The target was a SnoaL-like protein.

Target sequence: MGNSAPADIPDLDLFCNAWGDALTSRSTDAVLELTSPDITWDDTVFWPSVVHGHDELRRYMDTVWKTMPDYEYYEVGRFFGPSGDRAVVLWGQRGSGTAAATAGATFDFQGCDVFLRFEEGKLAHYQAAYEITDMARQLGLLPPRGDQLGVQYLRSLTHQQA

Starting minibinder sequence: MESLKELLEKLIKAIQNGADLREIYRILLQIQKQIFGNPEKRAELLKLIDEALNNDDENIPAIFEVTILVKAFLKDENFQEFMKEQ

In silico complex, binder last:
Amino acid sequence: MGNSAPADIPDLDLFCNAWGDALTSRSTDAVLELTSPDITWDDTVFWPSVVHGHDELRRYMDTVWKTMPDYEYYEVGRFFGPSGDRAVVLWGQRGSGTAAATAGATFDFQGCDVFLRFEEGKLAHYQAAYEITDMARQLGLLPPRGDQLGVQYLRSLTHQQA
Amino acid sequence: MESLKELLEKLIKAIQNGADLREIYRILLQIQKQIFGNPEKRAELLKLIDEALNNDDENIPAIFEVTILVKAFLKDENFQEFMKEQ
């Protein structure tokens, strides 16, 4: 339905290279250069709403860099759709907790950047896919898998308020 | 009854100050009591988080990590099961 026209599609390998460079440099301007002015940026796995346009995307990216000044992005693989107009990058992201509750914690987790549509050589629709609970566990905000965050534990918290 | 805004502010301070996980989860459960089964209240919470991310430069790392925690906790199957029992 919203497939990109051939003139809209960049060289996807070059795009993925530039994408990784932009994130590794932690450069908001580099990300904006790769995206359409009317970008739809869906990272609602984490962010409270879908981000629309460069003004909102600048705010999103600036917030990420401010919170995670040691952020590292690395590519695990890239995959292109059969029509050559879409891509997925499987990535890893590393960083550290920066609030007192997460002091000393580091994270290194994997997920996907999905490039759903391009306009005039720029990304027009982005969707992130990953398990936010992996990041939260590594930061110490959720207990490890298999630990006592079951229904019984939650009940104990409500009774202690009495 | 504390408002969602008051509870969110408590949660942000708890993350900022390194509160114990039990205290953090007690605040989360009070928030969830208000938003479970209530799309309008959930939208209100997300709007409050968005406003905090925009307007509170001093607390950005804590607000960012609260956002991660809220989104992760909302997906937790044990928490969802607990709320259905309430």

All structures and binding outcomes described here were computed, not measured.

## Leucine 69 to alanine

Binder Leu69, in helix 4, rested against target Leu141 and was changed to alanine. The change was predicted to help binding, and this mutant became the current lead. Ala69 kept the contact, and binder Ile68 now reached Leu141 too. Binder Tyr25 moved its hydrogen bond from the backbone of target Leu141 to that of Gly140 and gained contact with Leu142. The smaller side chain may have let its neighbours settle around this target loop.

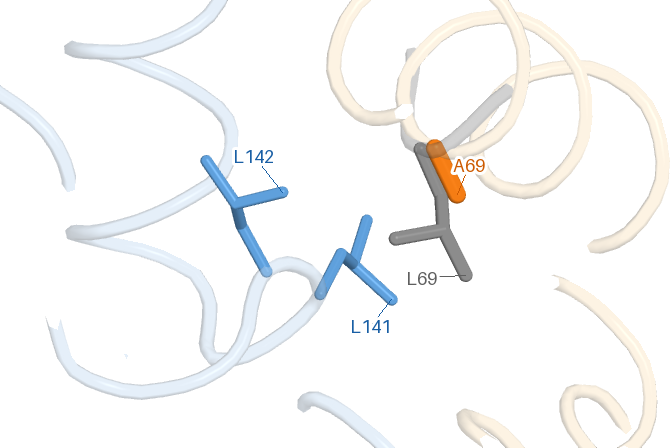
Leucine 69 to alanine, with the old side chain in gray, the new one in orange, and target Leu141 and Leu142 in blue. Each close-up shows one of several predicted models, with close polar atoms joined by dashes; the discussion ignores those that don't recur across predictions.

## Arginine 22 to glutamine

In helix 2, binder Arg22, which lay against target Leu157, was replaced with glutamine. The mutant was predicted to bind about as strongly as the current lead and was not kept. Gln22 still met Leu157, suggesting that this contact needed no positive charge.

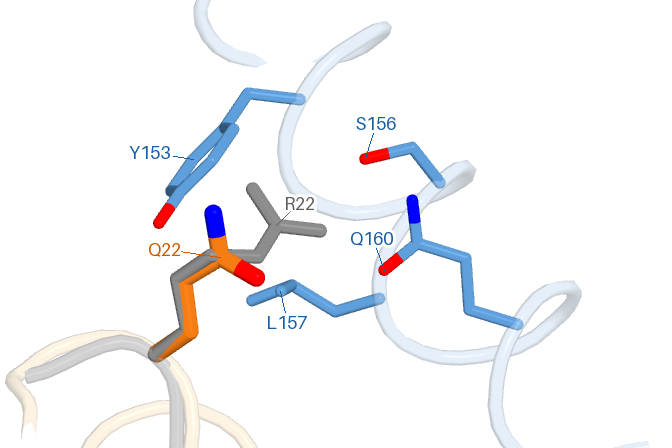
Arginine 22 to glutamine, beside target Tyr153, Ser156, Leu157 and Gln160.

## Isoleucine 15 to leucine

Binder Ile15, in helix 1, contacted target Ala101 and shared a backbone hydrogen bond with it. With leucine here, the modelled binder held the target much as before, so the current lead stood. Leu15 lost the packing but bonded to the backbones of target Ala100 and Ala101. Such main-chain bonds probably depended little on which isomer was present.

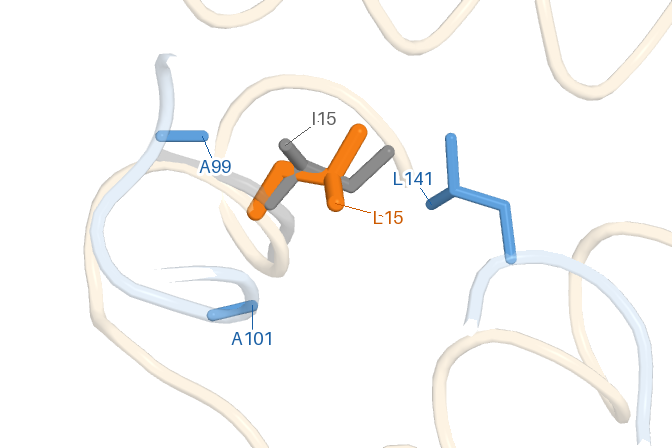
Isoleucine 15 to leucine, near target Ala99, Ala101 and Leu141.

## Alanine 62 to leucine

Binder Ala62, in helix 4, only grazed target Ala99. Changing it to leucine appeared to hurt predicted binding, and the edit was dropped. Leu62 made no better contact, while binder Tyr25 lost its hydrogen bond to target Gly140 and its packing against Leu141. The added bulk may have shifted the binder in a way that new contacts from helix 2 could not offset.

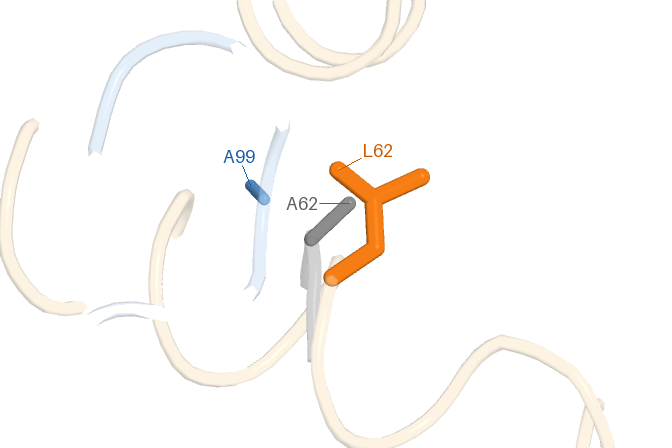
Alanine 62 to leucine, next to target Ala99.

## Lysine 71 to glutamate

Binder Lys71, in helix 4, hydrogen-bonded to the backbones of target Thr44 and Trp47 and leaned on Phe46. The glutamate mutant's computed affinity was about the same as that of the current lead, which was retained. Glu71 kept only the Phe46 contact, but binder Lys75 gained a bond to the backbone of target Val45, and binder Phe64 reached Trp47. These gains may have compensated for the lost bonds.

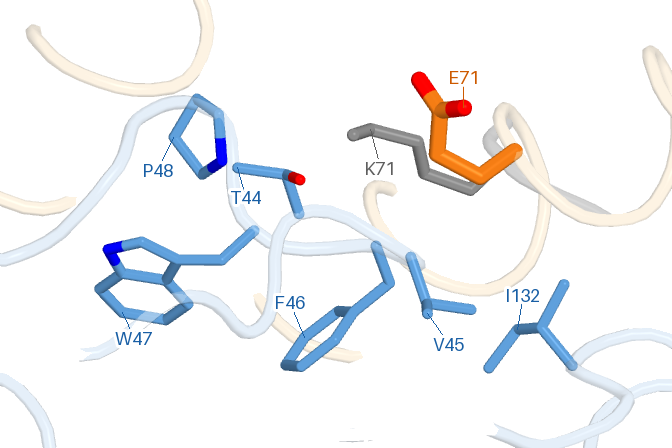
Lysine 71 to glutamate, with target Thr44 through Pro48 and Ile132.

## Phenylalanine 64 to lysine

Binder Phe64, in helix 4, sat among target Phe46, Thr63, Val64, Thr67 and Met68. The change to lysine was predicted to hurt binding severely and was discarded. Lys64 hydrogen-bonded to target Thr98 and the Thr67 backbone but no longer packed against Thr63, Val64 or Met68. A flexible, charged chain was probably a poor substitute for an aromatic ring in this largely nonpolar pocket.

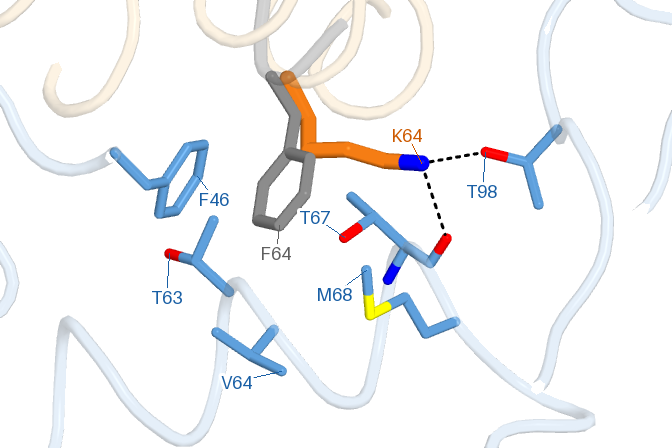
Phenylalanine 64 to lysine, among target Phe46, Thr63, Val64, Thr67, Met68 and Thr98.

## Lysine 75 to glutamine

At the end of helix 4, binder Lys75 brushed target Val45, Ile132 and Thr133. The glutamine mutant was expected to bind about as strongly as the current lead and was set aside. Gln75 stayed in marginal contact with Ile132 and Thr133, so there had apparently been little to lose.

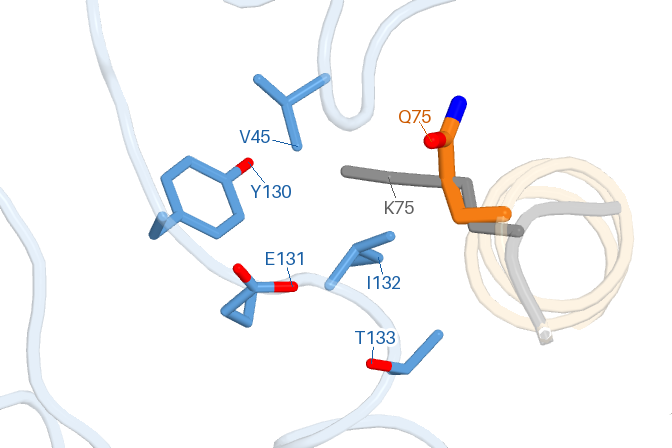
Lysine 75 to glutamine, near target Val45 and Tyr130 through Thr133.

## Glutamate 65 to glycine

Binder Glu65, in helix 4, hydrogen-bonded to the backbones of target Thr98 and Ala99 and the side chains of Thr98 and Thr102. Glycine made the modelled binder hold the target less tightly and was not adopted. Gly65 made none of these bonds and merely skimmed target Leu141. Losing the polar network was the likely cause, although glycine also tends to destabilize helices.

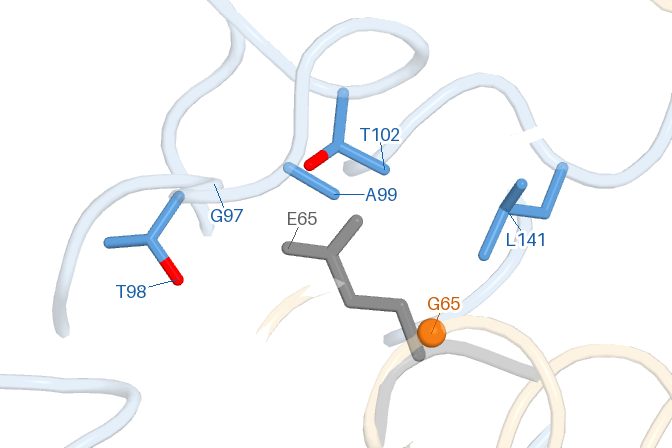
Glutamate 65 to glycine, with target Thr98, Ala99, Thr102 and Leu141.

## Asparagine 54 to glutamate

Binder Asn54, in helix 3, lay against target Arg59 and hydrogen-bonded to it. The edit to glutamate looked neutral for predicted binding and was not carried forward. Despite its complementary charge, Glu54 formed no salt bridge and hardly reached Arg59. The original bond probably contributed little.

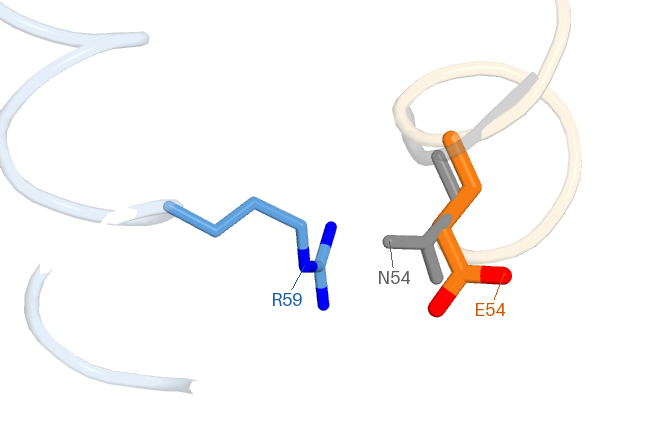
Asparagine 54 to glutamate, beside target Arg59.

## Isoleucine 24 to glutamate

Binder Ile24, in helix 2, had only a glancing contact with target Ala101. The glutamate mutant's computed affinity was lower than that of the current lead, which stayed in place. Glu24 lightly touched target Ala101, Gly140 and Leu141, and binder Tyr25 lost its packing against Leu141. A charge may have been poorly accommodated beside this nonpolar patch, or may have disturbed the binder's own packing.

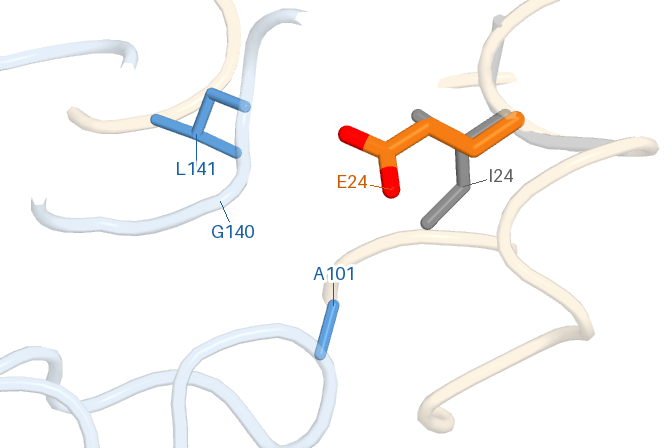
Isoleucine 24 to glutamate, near target Ala101, Gly140 and Leu141.

## Phenylalanine 73 to tryptophan

Binder Phe73, in helix 4, contacted target Leu142 and Leu154. The change to tryptophan was predicted to help binding, and this mutant, which also carried Ala69, became the current lead. Trp73 preserved both contacts, added target Pro143 and hydrogen-bonded to the backbone of Leu141. The indole probably suited this site because it offered both a broader nonpolar face and an NH donor, which phenylalanine lacks.

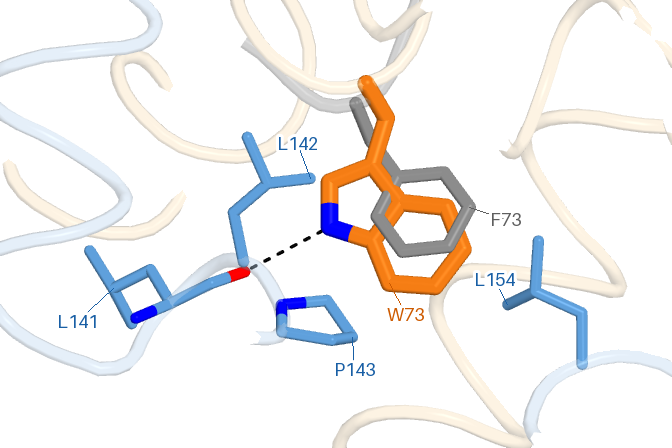
Phenylalanine 73 to tryptophan, with target Leu141, Leu142, Pro143 and Leu154.

## Tyrosine 25 to histidine

Binder Tyr25, in helix 2, bonded to the backbone of target Gly140 and touched Leu141, Leu142, Pro143, Tyr153 and Leu157. The histidine mutant was predicted to bind about as strongly as the current lead and was not kept. His25 lost Leu141 and Leu142 but retained the rest and gained a hydrogen bond to Tyr153, which may have balanced the reduced packing.

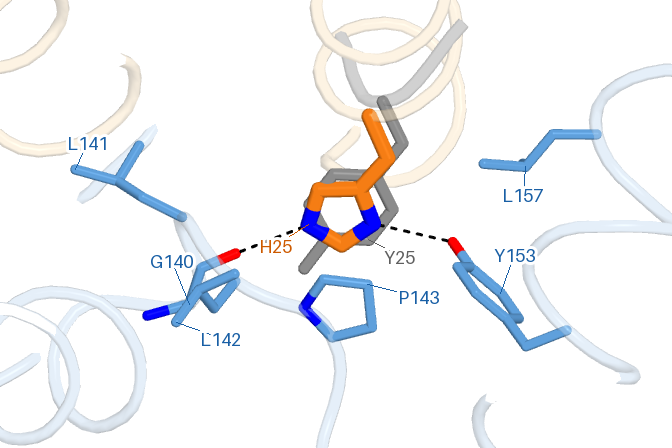
Tyrosine 25 to histidine, among target Gly140 through Pro143, Tyr153 and Leu157.

## Asparagine 78 to aspartate

Binder Asn78, in helix 5, rested on target Gly150 and Val151. Aspartate left the modelled binder attached about as tightly as before, and the current lead was unchanged. Asp78 kept only the Gly150 contact, suggesting that the one with Val151 mattered little.

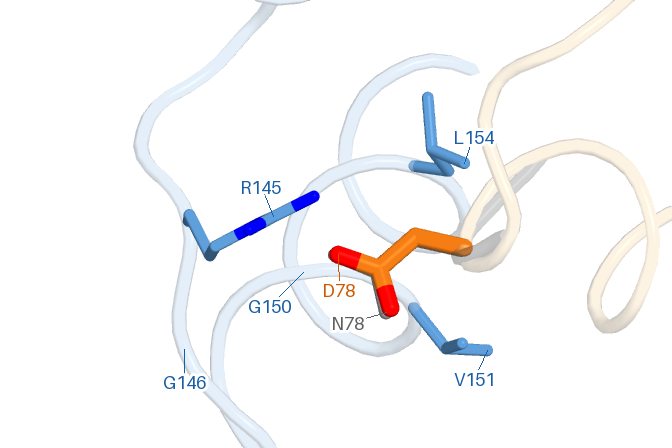
Asparagine 78 to aspartate, near target Arg145, Gly150, Val151 and Leu154.

## Asparagine 17 to valine

Binder Asn17, in helix 1, scarcely reached target Ala100. Replacing it with valine appeared neutral for predicted binding, and the edit was left out. Val17 made the same faint contact, so this position was probably too peripheral for its polarity to matter.

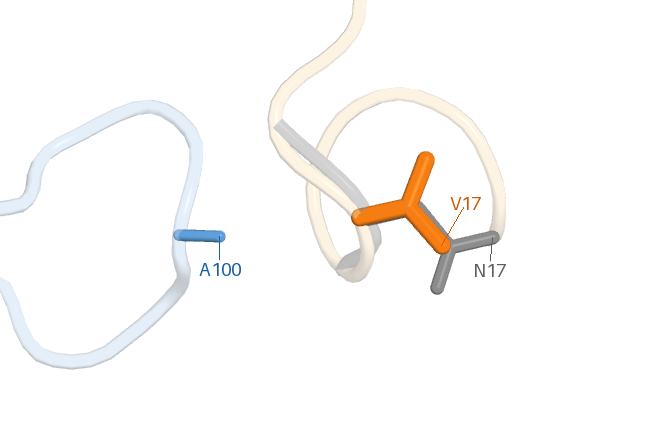
Asparagine 17 to valine, next to target Ala100.

## Lysine 75 to arginine

Binder Lys75, still in light contact with target Val45, Ile132 and Thr133, was changed to arginine. The mutant's computed affinity roughly matched that of the current lead, which was retained. Arg75 did form a salt bridge with target Glu131. Surface ion pairs compete with water and often yield little, which may explain why lysine, glutamine and arginine fared alike.

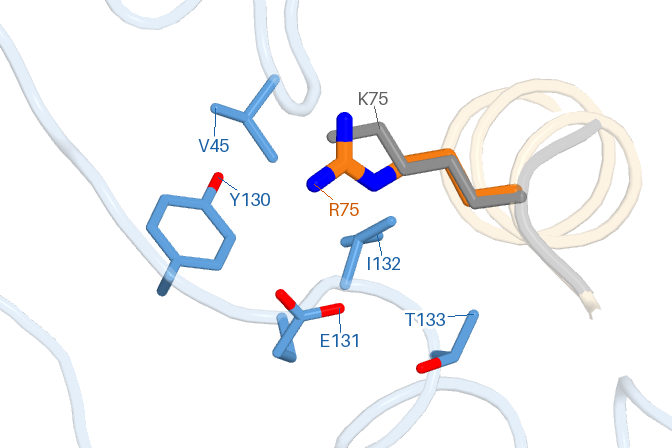
Lysine 75 to arginine, with target Val45 and Tyr130 through Thr133.

## Phenylalanine 79 to methionine

Binder Phe79, in helix 5, just grazed target Leu154. The change to methionine was predicted to do essentially nothing and was not adopted. Met79 packed more fully against Leu154, while binder Lys71 lost contact with target Val45 and binder Asn78 with target Val151. These small changes may have cancelled out.

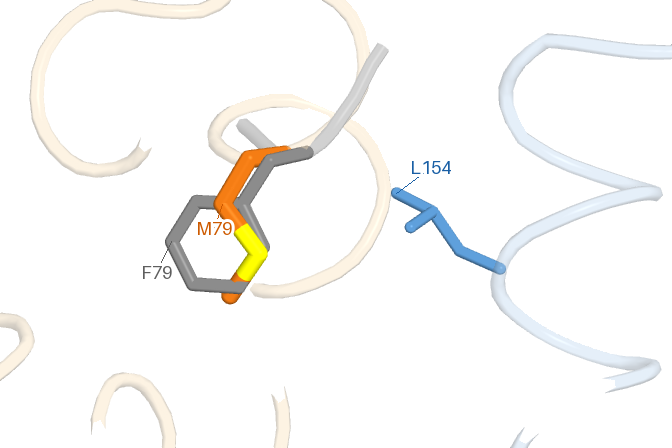
Phenylalanine 79 to methionine, beside target Leu154.

## Leucine 29 to methionine

Binder Leu29, in helix 2, lay against target Leu157. The methionine mutant was expected to bind about as strongly as the current lead and did not replace it. The longer Met29 also reached target Leu154 and Thr158. The contacts did not explain why this brought no benefit.

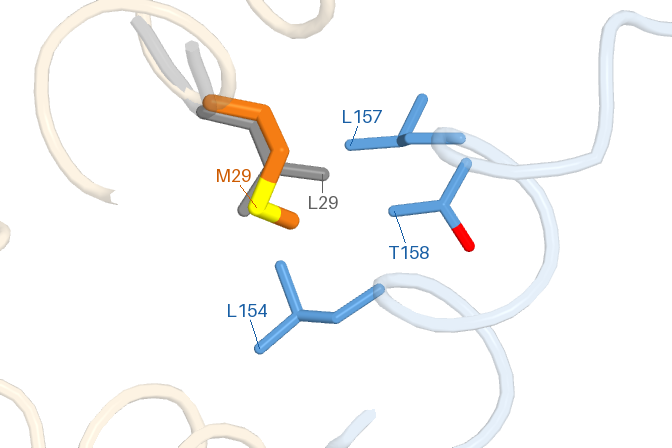
Leucine 29 to methionine, near target Leu154, Leu157 and Thr158.

## Lysine 71 to leucine

In the current lead, binder Lys71 bonded to the backbones of target Thr44 and Trp47 and lay along Val45 and Phe46. Leucine made the modelled binder hold the target far less tightly, and the edit was discarded. Leu71 kept only the Phe46 contact. Because glutamate had lost the same bonds without penalty, their loss alone was an unlikely explanation. Leucine may have shielded polar backbone groups from water without offering them a partner, and the compensating contacts seen with glutamate did not appear.

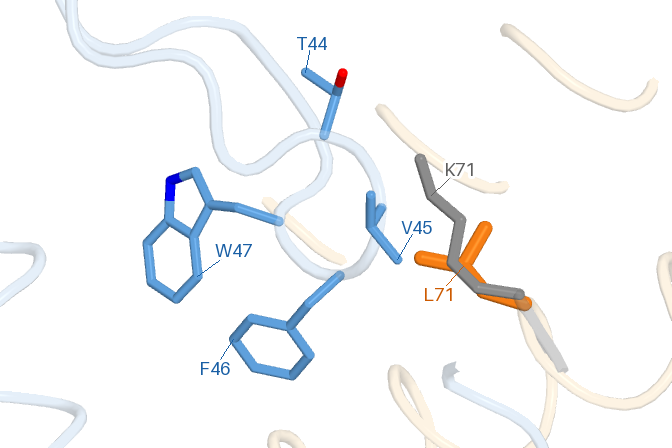
Lysine 71 to leucine, with target Thr44, Val45, Phe46 and Trp47.

## Final design

The best design overall combined leucine 69 to alanine with phenylalanine 73 to tryptophan. It was predicted to bind better than the starting design, and its interface was modelled with confidence.

Final sequence: MESLKELLEKLIKAIQNGADLREIYRILLQIQKQIFGNPEKRAELLKLIDEALNNDDENIPAIFEVTIAVKAWLKDENFQEFMKEQ

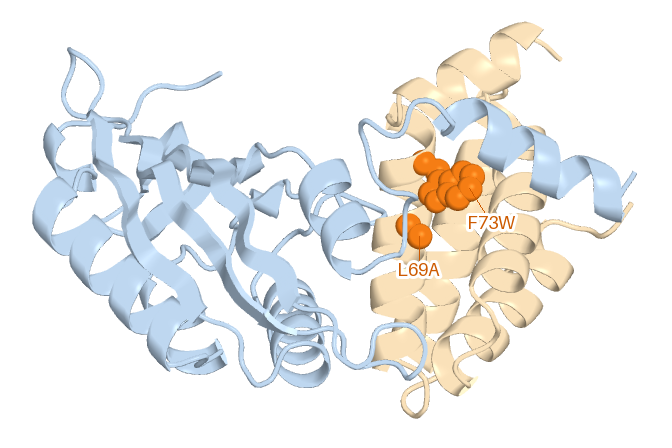
The final complex, with the target in pale blue, the binder in pale orange, and the side chains of binder Ala69 and Trp73 as orange spheres.

## What the predictions favored

Binder helix 4 carried much of the interface. The predictions favored an aromatic ring at position 64 for the pocket around target Phe46 and Met68, and glutamate at 65 to bond with the target's Thr98 to Thr102 loop. Against target Leu141 to Pro143, they favored a small residue at binder position 69 and tryptophan at 73, while either tyrosine or histidine served at 25. Binder position 71 appeared to need a polar side chain, with either charge accepted. Binder Ile68 and Phe82 also packed broadly against the target but were never edited.

The edits most to be avoided were lysine at binder position 64 and leucine at 71, followed by glycine at 65, a bulky leucine at 62 and a charged glutamate at 24. Those tried at binder positions 15, 17, 22, 29, 54, 75, 78 and 79 left predicted binding about the same, even when they added packing or a salt bridge.